# Design review: a minibinder for a Nectriaceae AA1-like domain-containing protein

The starting design is a 63-residue minibinder that lays its first strand alongside a strand of the target, an AA1-like domain-containing protein from Nectriaceae, and rests its helix on the neighbouring surface. All structures and binding outcomes here are computed predictions, not laboratory measurements.

Target sequence: MQMQSLLTTLLLATSAIAAPTFSIVSRAGSESCMAKGSKVNSWTVDDFTFEASHTFTSPDKSVYSATASFELENKALAYKAKCSARSQSKDFFTGGVTYDCKGSAEGDSASFRFDHKTGVLAIEQSWSCAKEGGRYEAKGNTTLHLTCKDSTYKNPNYKAGKSGLYSHHLISCEPVTVKAPVTEMSAVL

Starting binder: MIRIRLIQTGDRLKIIVRIRSRSRDEREREERIKRAIKVLDEFIKQFGIEPVRIEIIDDIKSQ

Computed backbone of the complex, before any changes:
């Protein structure tokens, strides 16, 4: 398939009256927002951290807690989105819940889903190039391979009715930094 | 408005381009198409996969 043919067909479909002469204005010293966005094919997932715990306050009572967090780097943007989630469910992070990231510029958004059993992290991000009247939307995922340490603390001085902690089981994973590929990209101009 | 959407499934790349112009200004419309072509070229370069399907929908030419 020839790329030149397709671009020519697009121009002809618009019924251009004359051979178009386009003026492209490039500003010295920086690449435009639309140009930066068109070159995005991945994110950097910075310091993805995952912890899960099961805490017994007594032999008969316990609570679950799980936390996932990372920063999302997009080379077209001057900011990093801050992505985090906490669950107190025994069935935490099954991949079915979408969590919103924070710290995006106004009108932009980022969100993620995480499945702790498969390691799949799915990402969506949308951003505007307001000066140029354009907008991007990107989606993709990666499979994380976490290295985790399993530890348990048992209170050797536990006394029923007096102590607030019986045991604490912690799974704590080393942070990872990875690239996540973009598999769907959309631009509106 | 011009929308470009790229979807990668495995080793396959699908591209959909939709053109819906409300502008009576032919110069503005031509400039928008030129910018869209530049963005489309860069997208294909960045994905590094030869498109197996490119669909162009031009609402002005749909007679």
């Amino acid at each position: 398939m020839q790329m030149q043919s397709l671009l020519t067909t697009l121009l002809l479909a618009t019924s251009a009256i004359a051979a178009p002469t386009f003026s492209i204005v490039s500003r010295a010293g920086s690449e435009s927002c639309m140009a930066k966005g068109s070159k995005v094919n991945s994110w950097t997932v910075d310091d993805f951290t995952f912890e899960a715990s099961h805490t017994f306050t007594s032999p008969d009572k316990s609570v679950y807690s799980a936390t996932a967090s990372f920063e999302l780097e997009n080379k077209a943007l001057a900011y990093k989105a801050k992505c985090s989630a906490r669950s107190q469910s025994k069935d935490f992070f099954t991949g079915g819940v979408t969590y919103d990231c924070k710290g995006s510029a106004e009108g932009d958004s980022a969100s993620f889903r995480f499945d702790h059993k498969t390691g799949v992290l799915a990402i969506e991000q949308s951003w505007s190039c307001a000066k140029e009247g354009g907008r991007y939307e990107a989606k993709g995922n990666t499979t994380l391979h976490l290295t985790c340490k399993d530890s348990t603390y048992k209170n050797p001085n536990y006394k029923a009715g007096k102590s607030g902690l019986y045991s604490h089981h912690l799974i704590s994973c080393e942070p990872v930094t990875v690239k996540a590929p973009v598999t769907e990209m959309s631009a509106v101009l | 408005m011009i929308r470009i959407r790229l979807i990668q499934t495995g080793d396959r790349l699908k591209i959909i381009v939709r053109i819906r112009s409300r502008s009576r200004d032919e110069r503005e419309r031509e400039e928008r198409i030129k910018r869209a072509i530049k963005v489309l070229d860069e997208f294909i370069k960045q994905f590094g996969i030869e498109p197996v399907r490119i669909e162009i929908i031009d609402d002005i030419k749909s007679q």

Residues belong to the binder unless marked as the target's. In the first strand, Ile2, Ile4, Leu6 and Gln8 form backbone hydrogen bonds with target Leu189, Ala187, Met185 and Thr183 respectively, while Arg5 makes a salt bridge with target Glu184. On the helix, Val39, Glu42 and Phe43 gather around target Ser38, and Ile37 meets target Leu7, Leu10 and Leu11.

## 1. Positions 3, 7 and 17

If the binder takes leucine in place of Arg3, valine in place of Ile7 and threonine in place of Val17, its complex is predicted to form far less readily.

Originally, Arg3 lies against target Val188, Ile7 meets target Glu184, and Val17 grazes target Leu10. The candidate cannot be placed reliably, so no new contacts reveal which edit does the harm. The starting design stays.

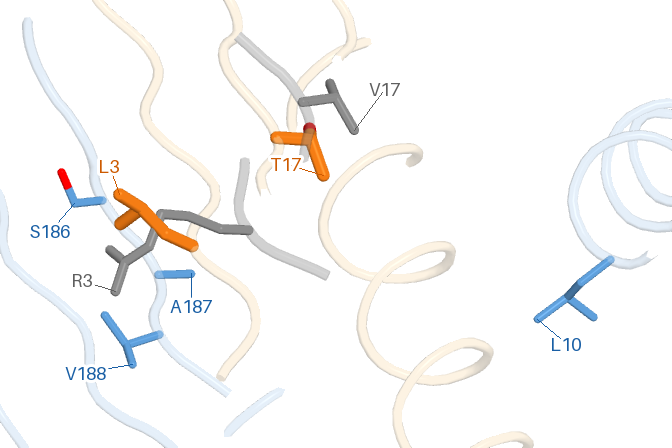
Leucine in place of Arg3 and threonine in place of Val17 near target Val188 and Leu10, with old side chains gray, new ones orange and target residues blue. In every panel, a dashed line is a polar contact in that particular model; only those that persist from model to model count as bonds in the text.

## 2. Positions 5, 34 and 51

With leucine in place of Arg5, methionine in place of Lys34 and methionine in place of Pro51, predicted binding goes down sharply.

Beforehand, Arg5 pairs with target Glu184, helix residue Lys34 brushes target Phe22, and loop residue Pro51 contacts target Met3. Leucine cannot make the salt bridge, and losing proline may loosen the loop, but without a dependable pose both explanations are inferences. The edits are dropped.

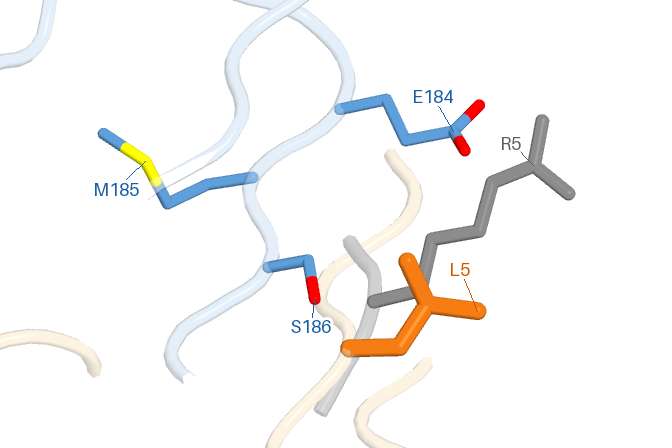
Leucine in place of Arg5, beside target Glu184, Met185 and Ser186.

## 3. Positions 39 and 42

The modelled interface with threonine in place of Val39 and aspartate in place of Glu42 is much less stable.

Val39 rests against target Ser38, whereas Thr39 only skims it and target Tyr136, Ala187 and Leu189. A hydroxyl may suit this largely nonpolar patch poorly. The shorter Asp42 hydrogen-bonds to target Ser38 but loses glutamate's contact with target Lys39. Either edit could be responsible, and neither is kept.

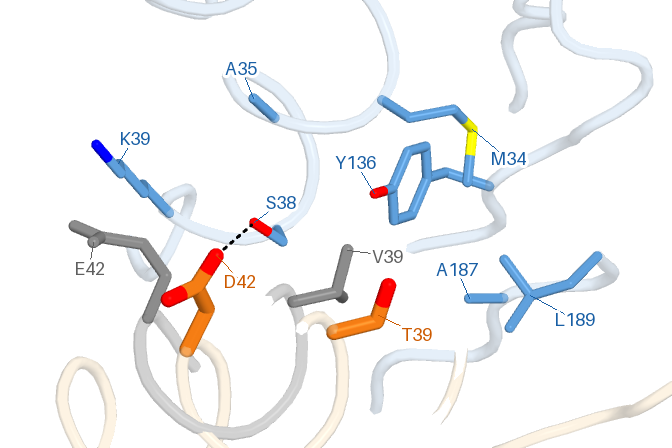
Threonine in place of Val39 and aspartate in place of Glu42, near target Ser38, Lys39 and Tyr136.

## 4. Positions 6, 39 and 42

Introduce lysine in place of Leu6, tryptophan in place of Val39 and threonine in place of Glu42, and you get a steep decline in predicted binding.

The original residues contact target Met185, Ser38 and Lys39, while the candidate has no trustworthy pose. Lysine may put a charge where the paired strands prefer a nonpolar group, and tryptophan may crowd the helix contact. The starting design remains the best design so far.

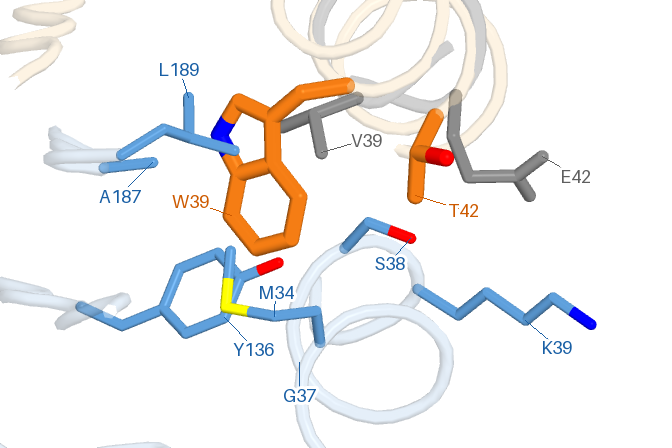
Tryptophan in place of Val39 and threonine in place of Glu42, overlaid on the earlier pose near target Ser38 and Lys39.

## 5. Positions 8, 30 and 39

Introduced together, lysine in place of Gln8, lysine in place of Glu30 and isoleucine in place of Val39 are an improvement for predicted binding.

Lys8 keeps glutamine's backbone bond and packing with target Thr183. Glu30 grazes target Ile17, whereas Lys30 has no consistent partner. Ile39 retains target Ser38 and, being one carbon larger, also reaches target Leu189. That hydrophobic contact is a plausible source of the gain, though it is not tested alone.

As the binder moves, Phe47 trades target Thr183 and Met185 for target Asn41, and Ile37 leaves target Leu11. All three edits are carried forward.

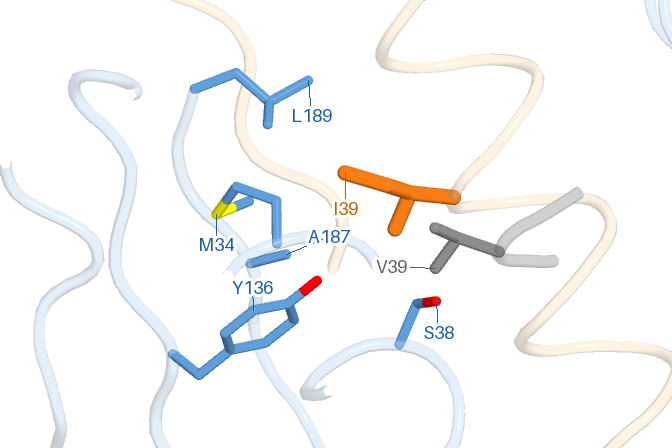
Isoleucine in place of Val39, among target Ser38, Tyr136, Ala187 and Leu189.

## 6. Positions 5 and 54

If the binder takes lysine in place of Arg5 and leucine in place of Ile54, its complex is expected to form about as readily as that of the best design so far.

Lys5 keeps the charge, but the salt bridge to target Glu184 fades to a glancing contact. In the third strand, Leu54 just reaches target Leu10, where Ile54 has no lasting contact. The salt bridge therefore looks dispensable here. Neither edit is adopted.

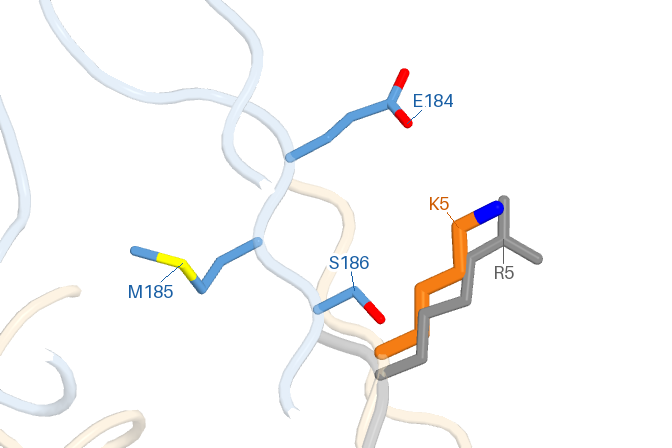
Lysine in place of Arg5, beside target Glu184, Met185 and Ser186.

## 7. Positions 6 and 56

With glutamine in place of Leu6 and phenylalanine in place of Ile56, computed binding falls a long way.

Leu6 pairs with target Met185 and Ile56 leans on target Leu10, but the candidate finds no reliable position and is discarded. Glutamine could make the same backbone bond, so this second failure with a polar residue at position 6 suggests that the side chain matters. The bulkier Phe56 may also contribute.

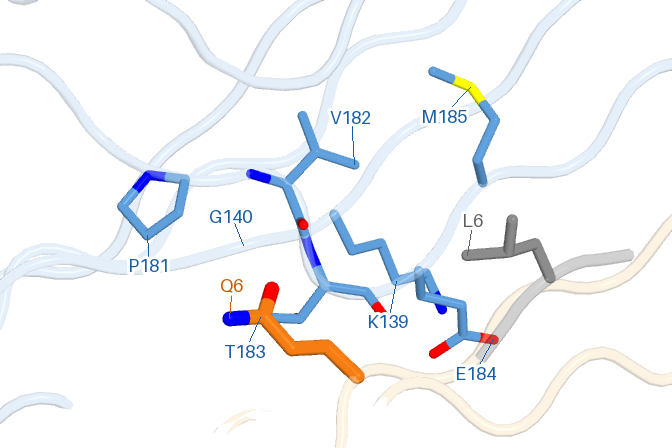
Glutamine in place of Leu6, overlaid on the earlier pose near target Thr183, Glu184 and Met185.

## 8. Positions 35, 39 and 42

The interface with alanine in place of Arg35, leucine in place of Ile39 and tyrosine in place of Glu42 is predicted to be far less stable.

Ala35 contacts target Phe22, replacing arginine's faint contacts with target Glu132 and Leu189. Leu39 keeps isoleucine's partners, while Tyr42 holds target Ser38 but exchanges target Lys39 for target Ile24. The binder shifts and Phe47 leaves target Val182, so the new hydrophobic contacts may come at the expense of how the helix sits. Nothing is retained.

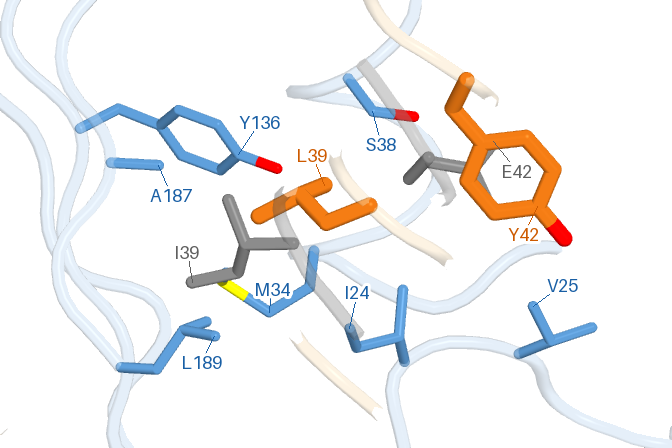
Leucine in place of Ile39 and tyrosine in place of Glu42, near target Ile24, Ser38 and Leu189.

## 9. Positions 2 and 44

Put alanine in place of Ile2 and lysine in place of Ile44, and the result is a large decline in modelled binding.

In the best design so far, Ile2 pairs with target Leu189 through its backbone, and Ile44 has no persistent target contact. No credible pose emerges for the candidate. Removing two hydrophobic side chains might weaken the binder's own fold, but the contacts cannot establish this. Both isoleucines stay.

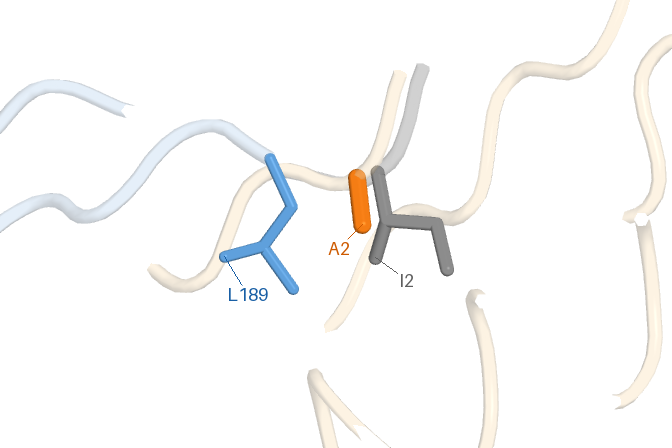
Alanine in place of Ile2, overlaid on the earlier pose beside target Leu189.

## 10. Positions 8, 39 and 53

In this binder, valine in place of Lys8, leucine in place of Ile39 and tryptophan in place of Arg53 are a setback for predicted binding.

Val8 preserves the contacts with target Thr183, and position 53 has no regular target partner before or after. Leu39 keeps target Leu189 but swaps target Ser38 for target Met34. Both candidates carrying this leucine do worse, hinting that isoleucine's branching fits better, although other edits accompany it each time. The candidate is set aside.

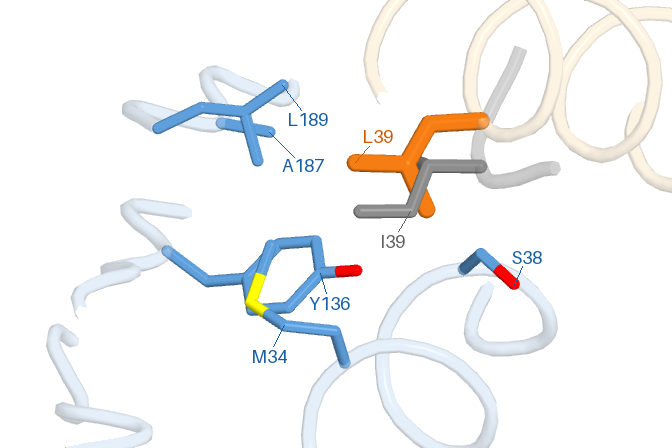
Leucine in place of Ile39, among target Met34, Ser38 and Leu189.

## 11. Positions 1 and 8

If the binder takes tryptophan in place of Met1 and asparagine in place of Lys8, the modelled complex forms much less readily.

Trp1 still lies against target Val188, and Asn8 maintains the backbone bond and packing with target Thr183. The binder moves and Phe47 loses target Asn41, but the contacts do not explain so large a drop. Neither edit goes forward.

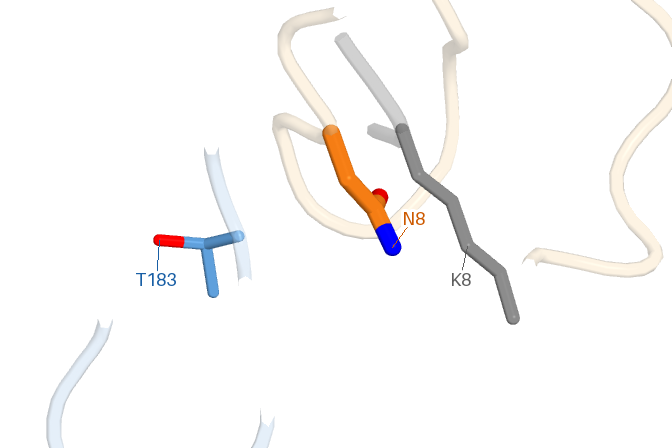
Asparagine in place of Lys8, beside target Thr183.

## 12. Positions 3 and 42

With lysine in place of Arg3 and serine in place of Glu42, predicted binding stays roughly flat.

Lys3 meets target Val188 as arginine does. Ser42 gives up target Lys39 but hydrogen-bonds to both the backbone and side chain of target Ser38, which may compensate. A negative charge at position 42 thus appears unnecessary. The best design so far is unchanged.

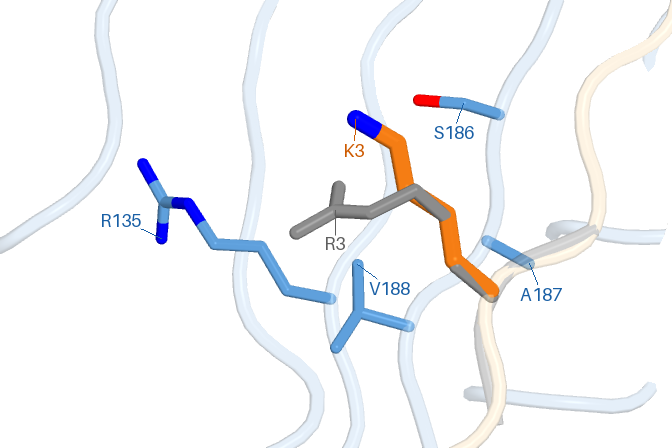
Lysine in place of Arg3, near target Arg135, Ser186 and Val188.

## 13. Positions 32 and 40

The computed interface with tyrosine in place of Arg32 and isoleucine in place of Leu40 is about as stable as before.

Tyr32 loses arginine's hydrogen bond to the backbone of target Leu189 and only brushes that residue. Ile40 settles against target Leu7, where Leu40 merely grazes target Leu10. Arg35 gains packing with target Leu189, as does Ile39 with target Ala187, perhaps offsetting the lost bond. The edits are not kept.

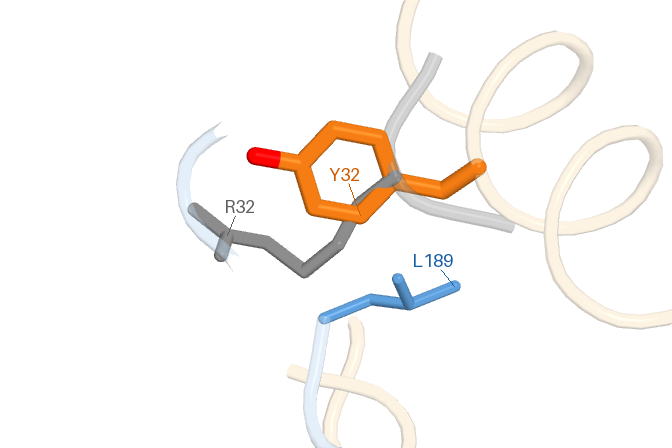
Tyrosine in place of Arg32, beside target Leu189.

## 14. Positions 4 and 6

Introduce valine in place of Ile4 and methionine in place of Leu6, and you get an improvement in predicted binding.

The backbone bonds to target Ala187 and Met185 persist, and Met6 adds packing against target Glu184 and Met185. Its flexible, unbranched, nonpolar chain may follow the target strand more closely, though the smaller Val4 could share the credit.

In the adjusted pose, Arg3 gains a salt bridge with target Glu137 and contact with target Ser186, while Arg35 settles against target Leu189. Phe43 loses target Ala187, and Gln46 loses its backbone hydrogen bond to target Asn41. Both edits are carried forward.

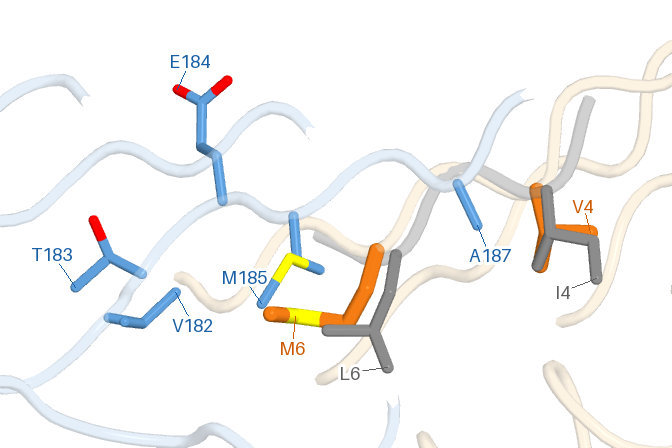
Methionine in place of Leu6 and valine in place of Ile4, along target Glu184, Met185 and Ala187.

## 15. Positions 5, 33 and 34

Introduced together, histidine in place of Arg5, glutamate in place of Ile33 and arginine in place of Lys34 are about neutral for predicted binding.

His5 replaces the salt bridge to target Glu184 with hydrogen bonds to target Glu184 and Ser186, again suggesting that the charge pair is optional. Glu33 meets target Leu6, where Ile33 has no stable partner, and position 34 remains unengaged. None of these edits is adopted.

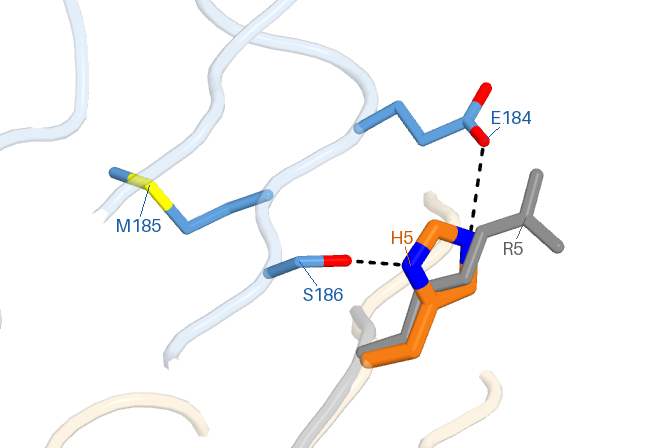
Histidine in place of Arg5 near target Glu184 and Ser186, with the old binder overlaid on the new pose.

## The best design and what this target wants

Candidate 14 is the best overall, with far better predicted binding than the start. It differs from the start by Val4, Met6, Lys8, Lys30 and Ile39, and its interface is modelled with confidence.

Final binder: MIRVRMIKTGDRLKIIVRIRSRSRDERERKERIKRAIKILDEFIKQFGIEPVRIEIIDDIKSQ

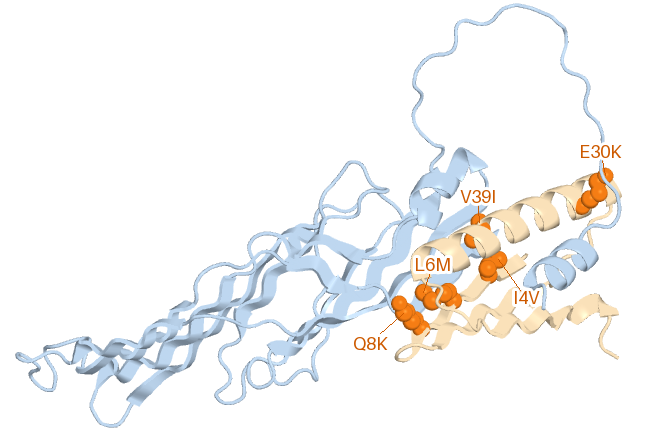
The whole final complex, with the target pale blue, the binder pale orange and side chains that differ from the start as orange spheres.

The predictions favor a strand whose positions 2, 4, 6 and 8 pair with the target backbone from Leu189 to Thr183. They favor hydrophobic side chains at 2, 4 and 6, with isoleucine, valine and methionine the best combination tried, alongside lysine at 8. Position 3 accepts arginine or lysine, and position 5 accepts either of these or histidine opposite target Glu184.

On the helix, they favor isoleucine at 39 against target Ala187 and Leu189, and glutamate or serine at 42 beside target Ser38. Phe43, Gln46 and Phe47 also carry the interface, though no substitutes are tested.

The clearest things to avoid are polar side chains at 6 and threonine, leucine or tryptophan at 39. Alanine at 2, leucine at 3 or 5, and valine or asparagine at 8 also appear only in poorer candidates. Every candidate combines edits, so each of these preferences remains an inference.